The target is an HTH araC/xylS-type domain-containing protein from a Corynebacterium species.

Target sequence: MGTPLLAFLQSQASIICAEVNLARQILALIEQRPIASNALALPSHPQAKRIAELLLANPGDDRTVKQFAELLHVSGRTIERAFLAETGLTLGQWRLKNRMESAAELFKTSDNISGVAARVGYMNVSAFGRVFKSHFSMTPGEYIERYAAAY

Starting binder sequence: GPPSYLSIRARYRNKRLVKLLEKPIEEVRKRKGFSKKKGTKKQVLEILSDEPVRKMLNKIVRVLQ

A model of the two together, with the target as the first chain:
């Protein structure tokens, strides 16, 4: 939860810049943010929700839409429509965000970039680093340094 | 008036935390040449990425936990 704070504040940049006093608006967002809140929206369709729960339990799960569709006895089209309609994201996009948020949480207690990458489904550390930087606007090393230095 | 659910202790802490965060924000605004008027989304993203600002944000989160 505390590890994704920067990403949360960046996602609220439009709200922050609407006020002259940036510090007051940033603090208000930090204090109003529920500690237990999940930044990812969950789909309400029963089978899509089950997939989201499986991915929350194991971010490294790389099963395809087809494999999940077979497991849950629904069409892949039904799954993707539910994810897109109810979260604004395809399954793949939702998985990517879940993996990045999970990695950020793991970096609270680990500086092992390759180990964290593997746990969230990336065997190639360079690919993980590029996706992480795209998501958080900094490399995994920069992320660890900034948050580890705060402790 | 202020919301009745706020305690005096919480309001005092919030005022102090706002002041602590204002300093590194103003310092980065000066270094980057940003206007003191309402900023842009891009400017906010740059401020949030500044090392002194991020360090202060982490300290504030610890206080609020």
């Amino acid at each position: 939860m505390g590890t994704p704070l920067l990403a949360f504040l960046q996602s609220q940049a439009s709200i922050i810049c609407a006020e002259v006093n940036l510090a007051r608006q940033i603090l208000a967002l930090i204090e109003q943010r529920p500690i237990a809140s999940n930044a990812l929206a969950l789909p309400s369709h029963p089978q899509a929700k089950r997939i989201a729960e499986l991915l929350l339990a194991n971010p490294g799960d790389d099963r395809t839409v087809k494999q999940f569709a077979e497991l849950l006895h629904v069409s892949g089209r039904t799954i993707e429509r539910a994810f897109l309609a109810e979260t604004g994201l395809t399954l793949g996009q939702w998985r990517l965000k879940n993996r990045m948020e999970s990695a950020a949480e793991l970096f609270k207690t680990s500086d092992n970039i390759s180990g964290v990458a593997a746990r969230v489904g990336y065997m190639n550390v360079s690919a993980f680093g590029r996706v992480f930087k795209s998501h958080f606007s900094m490399t995994p090393g920069e992320y660890i340094e900034r948050y580890a230095a705060a402790y | 008036g202020p919301p009745s659910y706020l305690s005096i202790r919480a309001r005092y802490r919030n005022k102090r935390l706002v002041k602590l965060l204002e300093k590194p924000i103003e310092e980065v605004r000066k270094r980057k040449g940003f206007s003191k008027k309402k900023g842009t989304k891009k400017q906010v993203l740059e401020i949030l990425s500044d090392e002194p600002v991020r360090k202060m944000l982490n300290k504030i989160v610890r206080v609020l936990q």

All structures and binding outcomes here are a model's predictions, and none has been measured in an experiment.

What does R54E+R62I do in the binder's third helix? It leaves predicted binding about the same, so the starting design remains the current lead. R54 only grazes target L6, whereas E54 rests against it and hydrogen bonds to the backbone of target M1. Position 62 has no lasting contact with either side chain. The binder shifts on the target, and the added contacts bring no net gain.

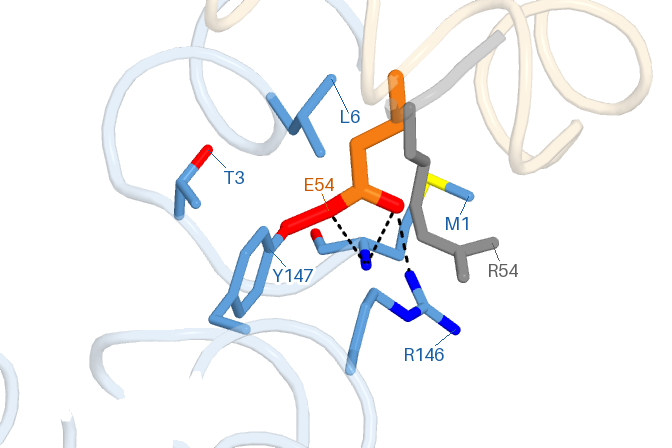
R54E is shown near target M1, T3 and L6, with the old side chain gray, the new one orange and the target's residues blue. These views use one predicted model apiece and draw its polar contacts as dashes; the text follows the consensus of the predictions, so the two can differ.

How does L6R+K59M, in the first and third helices, compare? This variant is a better predicted binder and becomes the current lead. Neither position holds a steady contact before or after, so direct contacts do not explain the gain. The binder does settle differently, which suggests an indirect effect on how it sits.

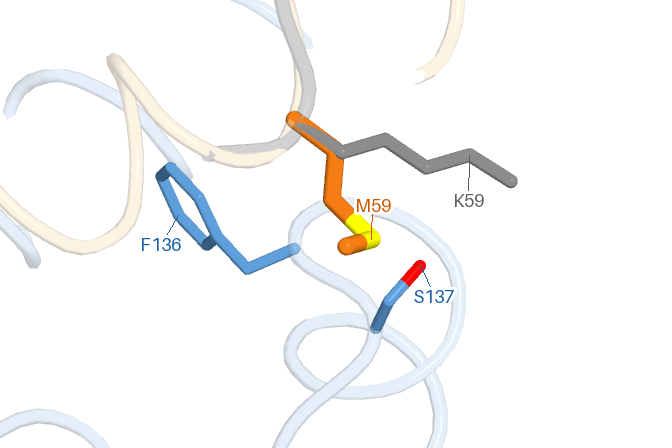
K59M is shown near target F136 and S137, with the old binder laid onto the new pose.

What happens with R6L+G39P+S49E+M59K? The variant comes out behind in the prediction and is set aside. The pose shifts, and binder L6 now meets target A39. In a binder loop, P39 lies against target C17 and L22, where glycine only brushed C17. E49, in the second helix, turns a faint touch on target Q10 into a hydrogen bond, and K59 grazes target A149. These gains do not explain the loss, which may come from undoing the two replacements just adopted.

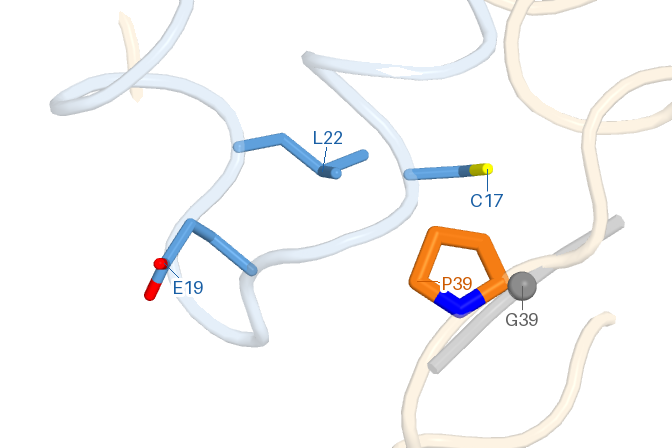
G39P is shown with target C17, E19 and L22, with the old binder laid onto the new pose.

What about I25L+V44A, in the first and second helices? It is computed to be unfavorable and is dropped, with no reliable placement of the binder. In the current lead, I25 touches target L22 and A23, while V44 covers target A13, I16, C17 and L22. Reshaping one side chain and shortening the other plausibly loosens their shared hold around target L22.

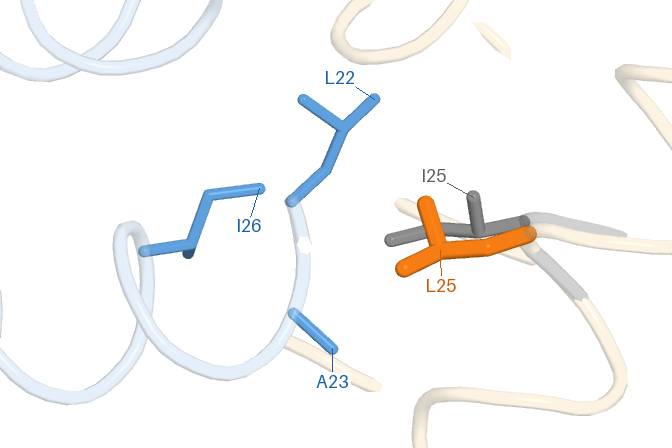
I25L is shown with target L22, A23 and I26, with the variant laid onto the earlier design's pose.

Where does L20D+L57M take the design? It is predicted to boost binding, and both replacements are carried forward. In the first helix, L20 had no steady partner, but D20 forms a salt bridge with target R146 and a hydrogen bond to target Y147. Binder R16 and L17 also gain contact with R146 and Y147, respectively, although binder R13 loses its salt bridge to target E31. In the third helix, M57 keeps leucine's contact with target L9 and extends to I26. A well-matched negative charge and a longer, flexible hydrophobic side chain could each contribute.

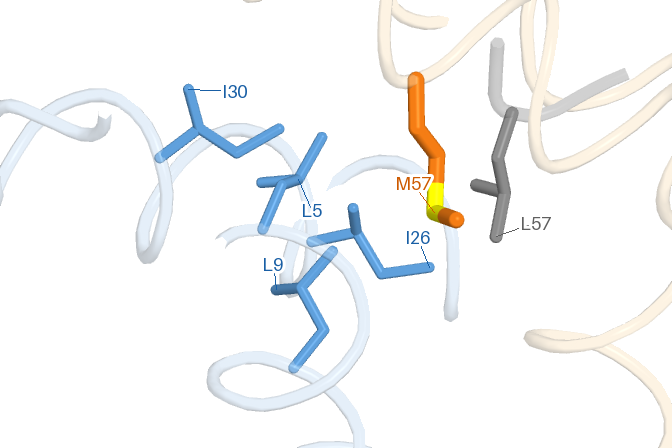
L57M is shown with target L5, L9, I26 and I30.

How does L45Q+S49K+M56F+R62V fare across the second and third helices? It comes out ahead in the prediction and takes over as the current lead. Q45 gives up leucine's contact with target A13 but stays against target Q10, now making a backbone hydrogen bond to it. K49 and F56 make only glancing contacts, like their predecessors. R62 had a salt bridge to target E101 and a backbone hydrogen bond to target K108; V62 has neither, but nestles against target E101 and F136.

Nearby, binder M59 gains target M138 and binder K55 bonds to the backbone of target S134. Binder Y5 also reaches target A150, while V61 loses target I30. The smaller valine may let the third helix seat better, though no single replacement can be credited.

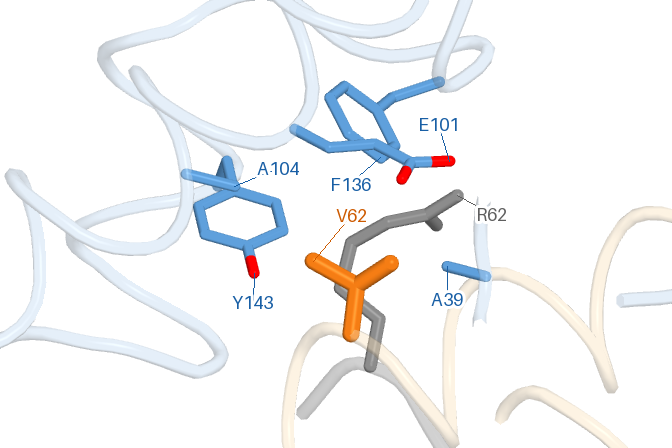
R62V is shown with target residues including E101, F136 and Y143.

What follows from Q45E+L48M in the second helix? The pair is computed to be favorable and is kept. E45 preserves the backbone hydrogen bond and contact with target Q10 and adds target A13. M48 touches target L9, Q10, I16 and I26, just as leucine did. Binder V44 loses target A13, and binder Y5 slips from target A150. With so little net change, the contacts hardly explain the gain, although flexible methionine may fit this largely hydrophobic surface more comfortably.

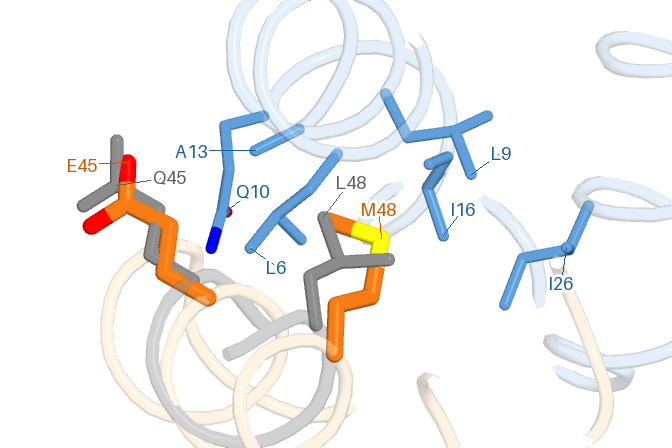
L48M and Q45E are shown with target L9, Q10, A13, I16 and I26.

What is the effect of I47Y+K55Q, in the second and third helices? It is predicted to diminish binding sharply, leaving no trustworthy pose, and the current lead stands. I47 only skims target L22, while K55 hydrogen bonds to target S137 and the backbone of S134. Shorter, uncharged glutamine may fail to reproduce those bonds, or tyrosine may be too bulky at position 47.

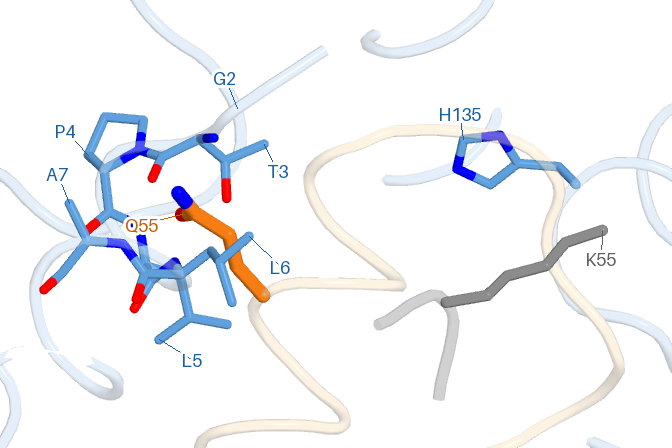
K55Q is shown near target residues including L5, L6 and H135, with the variant laid onto the earlier design's pose.

How does I25A+I60V, in the first and third helices, turn out? It is a much poorer predicted binder, with an uncertain position on the target, and is discarded. In the current lead, I25 covers target L22 and A23, and I60 leans on target I30. Both replacements remove carbon from hydrophobic contacts, probably leaving gaps.

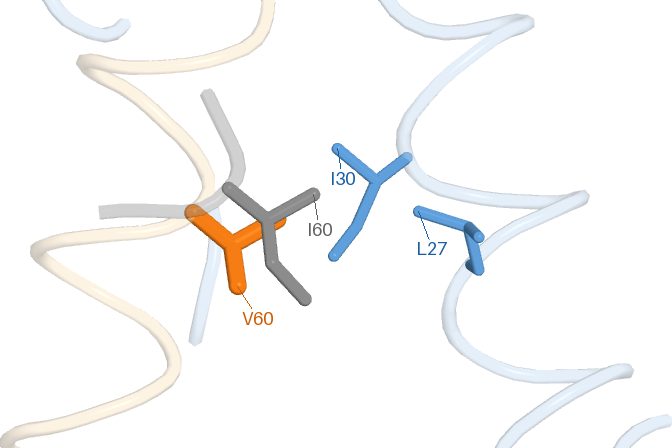
I60V is shown with target L27 and I30.

What comes of N14D+M48F+M57L+V62R, spread over all three helices? The variant falls far behind in the prediction, lacks a dependable pose and is not kept. In the current lead, N14 touches target L27 and hydrogen bonds to target E31, so aspartate there would probably face a like charge. The other replacements put a rigid ring at position 48, a shorter side chain where M57 spans target L9, I26 and I30, and a long charged one where V62 meets target E101 and F136. Any of these could contribute.

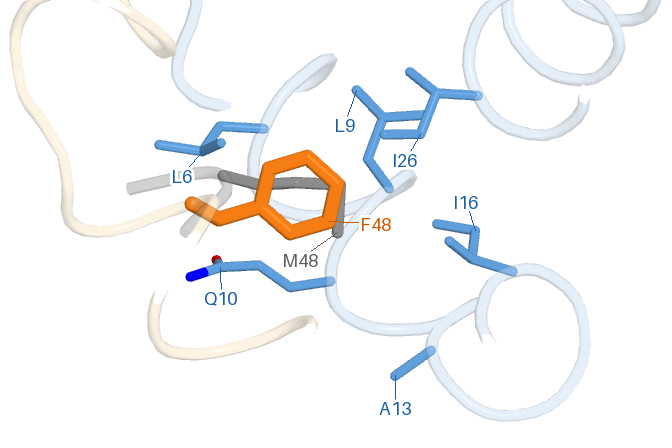
M48F is shown with target L9, Q10, I16 and I26.

And E45Y+M48I+M57F+L64D, in the second and third helices? This set is computed to be strongly unfavorable and is dropped, with the binder's placement unresolved. Tyrosine adds bulk where E45 meets target Q10 and A13. Branched isoleucine and aromatic phenylalanine may fit poorly where the methionines share target L9 and I26. L64 lies against target E31 in the current lead, so aspartate there risks charge repulsion.

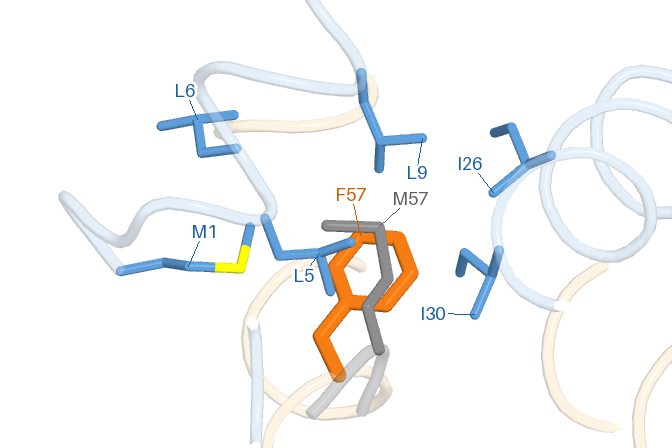
M57F is shown with target L5, L9, I26 and I30.

What does M48F+V61I do in the same two helices? It is predicted to diminish binding greatly, so the current lead stays. F48 retains methionine's partners and adds target L6, while I61 keeps target L5 but loses target R33. Binder I47 gains target L22, but binder R29 and V44 lose it, and E45 loses its backbone hydrogen bond to target Q10. The larger side chains may be nudging their neighbors out of place.

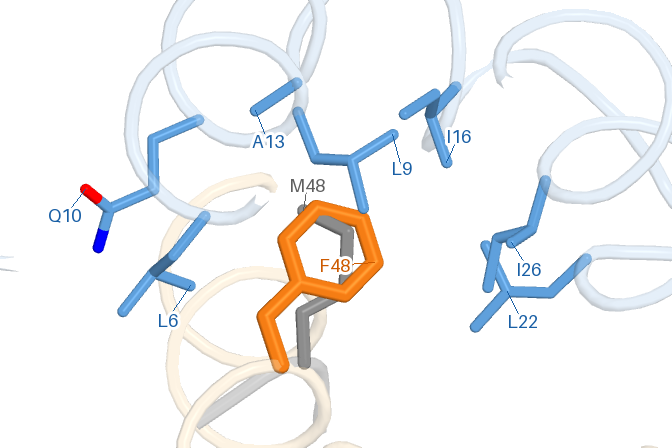
M48F is shown with target L6, L9, Q10, I16, L22 and I26.

How does the third helix respond to R54K+M57L? The result is a far poorer predicted binder, and neither replacement is kept. K54 touches target L6 just as arginine did. L57 contacts target L6 and L9 but misses I26 and I30, which methionine reached. Binder E45 loses its hold on target Q10, and M48 loses target I16, despite new contacts from binder R13 to target Y147 and binder V44 to target A13. Methionine's reach appears to matter, consistent with the earlier gain that included L57M, though neither comparison isolates it.

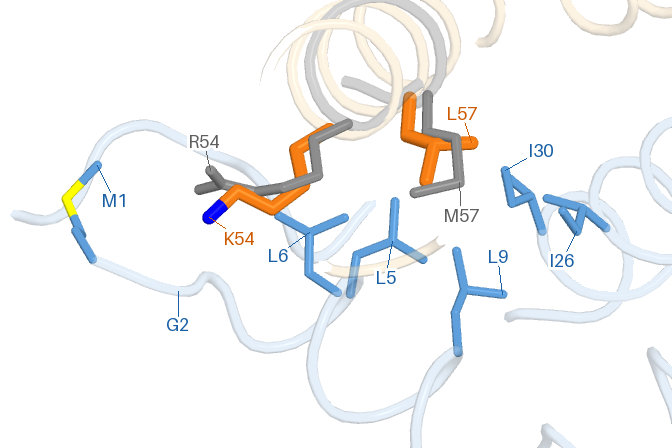
M57L and R54K are shown with target L6, L9, I26 and I30.

What happens with I25R+F56W, in the first and third helices? The variant comes out far behind in the prediction and is set aside, with no convincing pose. Arginine brings a charge to the hydrophobic spot where I25 meets target L22 and A23. Tryptophan enlarges a residue that only brushes target Y147. Every variant that replaces I25 has lost its pose, which suggests a close fit there, although each carries a second replacement.

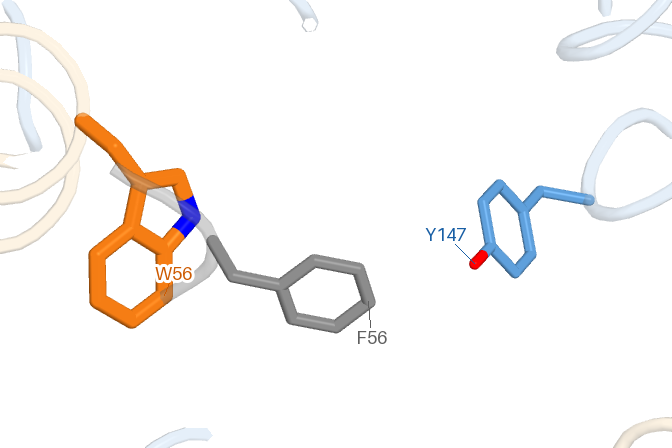
F56W is shown near target Y147, with the variant laid onto the earlier design's pose.

Where does K49R+M59F, in the second and third helices, land? It is computed to be unfavorable, leaving the current lead in place. R49 grazes target Q10 as lysine did, and F59 keeps methionine's contacts with target F136, M138, Y143 and Y147. Binder R13 gains target Y147, but K55 loses its bond to the target S134 backbone and M57 loses target I30. The stiffer ring may slightly displace the third helix.

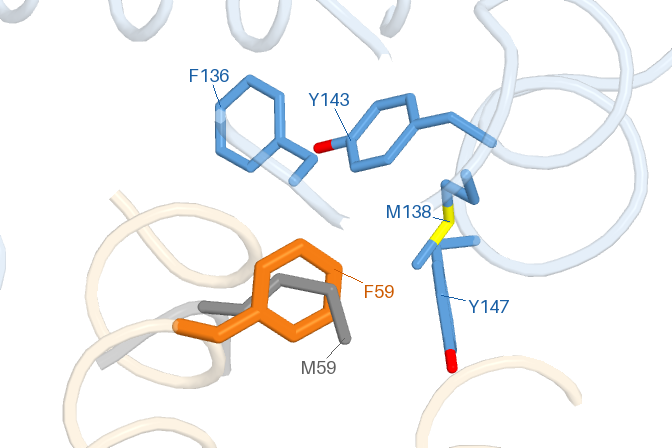
M59F is shown with target F136, M138, Y143 and Y147.

What about R9Q+L17F+E45K+M48R, in the first and second helices? It is predicted to diminish binding severely and is discarded, with no well-defined pose. In the current lead, R9 touches target A150 and L17 fits against target L27 and Y147, where phenylalanine could be crowded. E45K reverses the charge beside target Q10. M48R is a likely liability, since it would put a charge among target L9, I16 and I26.

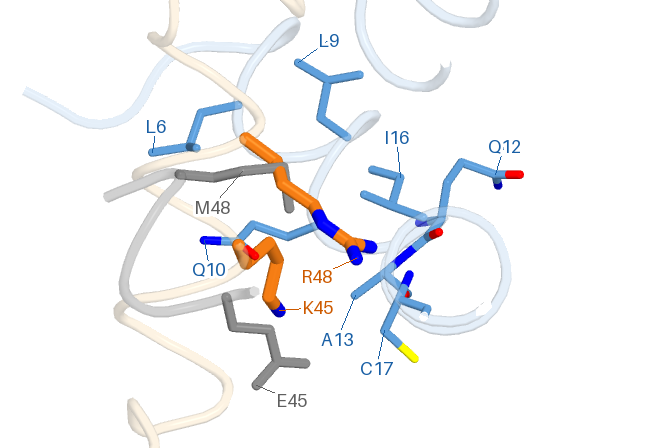
M48R and E45K are shown with target L9, Q10, A13 and I16, with the variant laid onto the earlier design's pose.

How does Y5F+V61I, in the first and third helices, compare? It is a much poorer predicted binder and is not adopted. Y5 only brushes target A150, and F5 has no steady contact. I61 keeps target L5 but trades target R33 for N38. Binder R29 loses target L22, and E45 loses its bond and contact with target Q10. The L22 contact and Q10 bond also vanished with M48F+V61I, pointing to isoleucine's extra bulk as a possible shared cause.

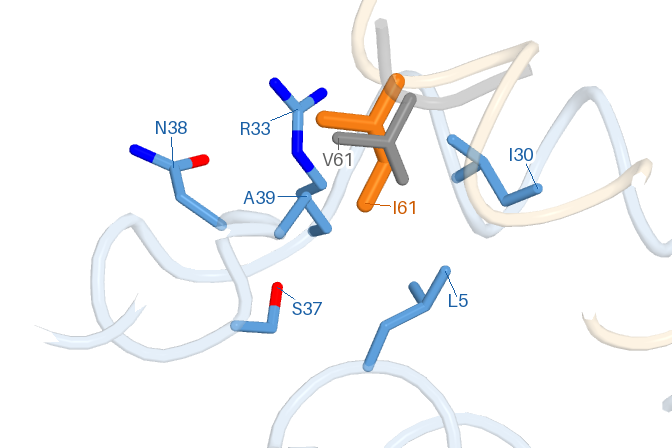
V61I is shown with target L5, R33 and N38.

Which design is best overall? It is the lead reached with Q45E+L48M, a far better predicted binder than the start, with a confidently modelled interface. In total it carries L6R+L20D+L45E+L48M+S49K+M56F+L57M+K59M+R62V.

Final binder sequence: GPPSYRSIRARYRNKRLVKDLEKPIEEVRKRKGFSKKKGTKKQVEEIMKDEPVRKFMNMIVVVLQ

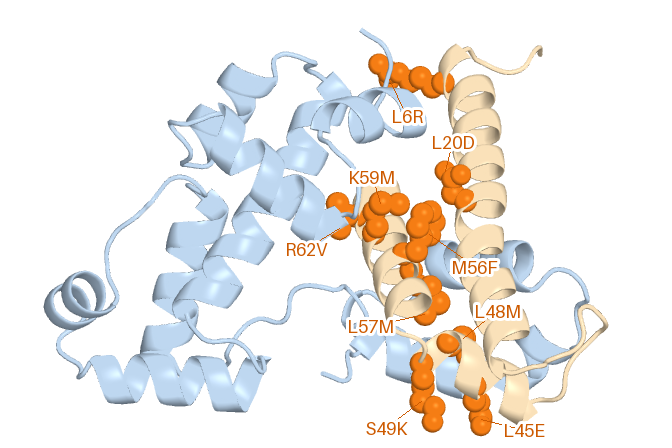
The whole final complex is shown with the target pale blue, the binder pale orange and the side chains that differ from the start as orange spheres.

What does this target want from a binder? The replacements always come in groups, so preferences at single positions are inferences. The predictions favor flexible hydrophobic side chains at the center: binder M48 and M57 over target L9 and I26, and M59 against target F136, M138, Y143 and Y147. Around them they favor closely fitting aliphatic residues, with binder I25 and V44 at target L22, I60 at I30, V61 at L5 and V62 at F136. Binder L17, V18 and L21 cover the target's stretch from A23 to L27.

The favored polar partners are binder N14 for target E31, D20 for Y147, E45 for Q10 and K55 for S134 and S137. The predictions argue against aromatic rings in place of the three methionines, extra bulk at binder position 61, shortened hydrophobic side chains, charges at positions 25 and 48, and acidic residues facing target E31. They favor keeping the whole interface seated over adding a contact at one spot.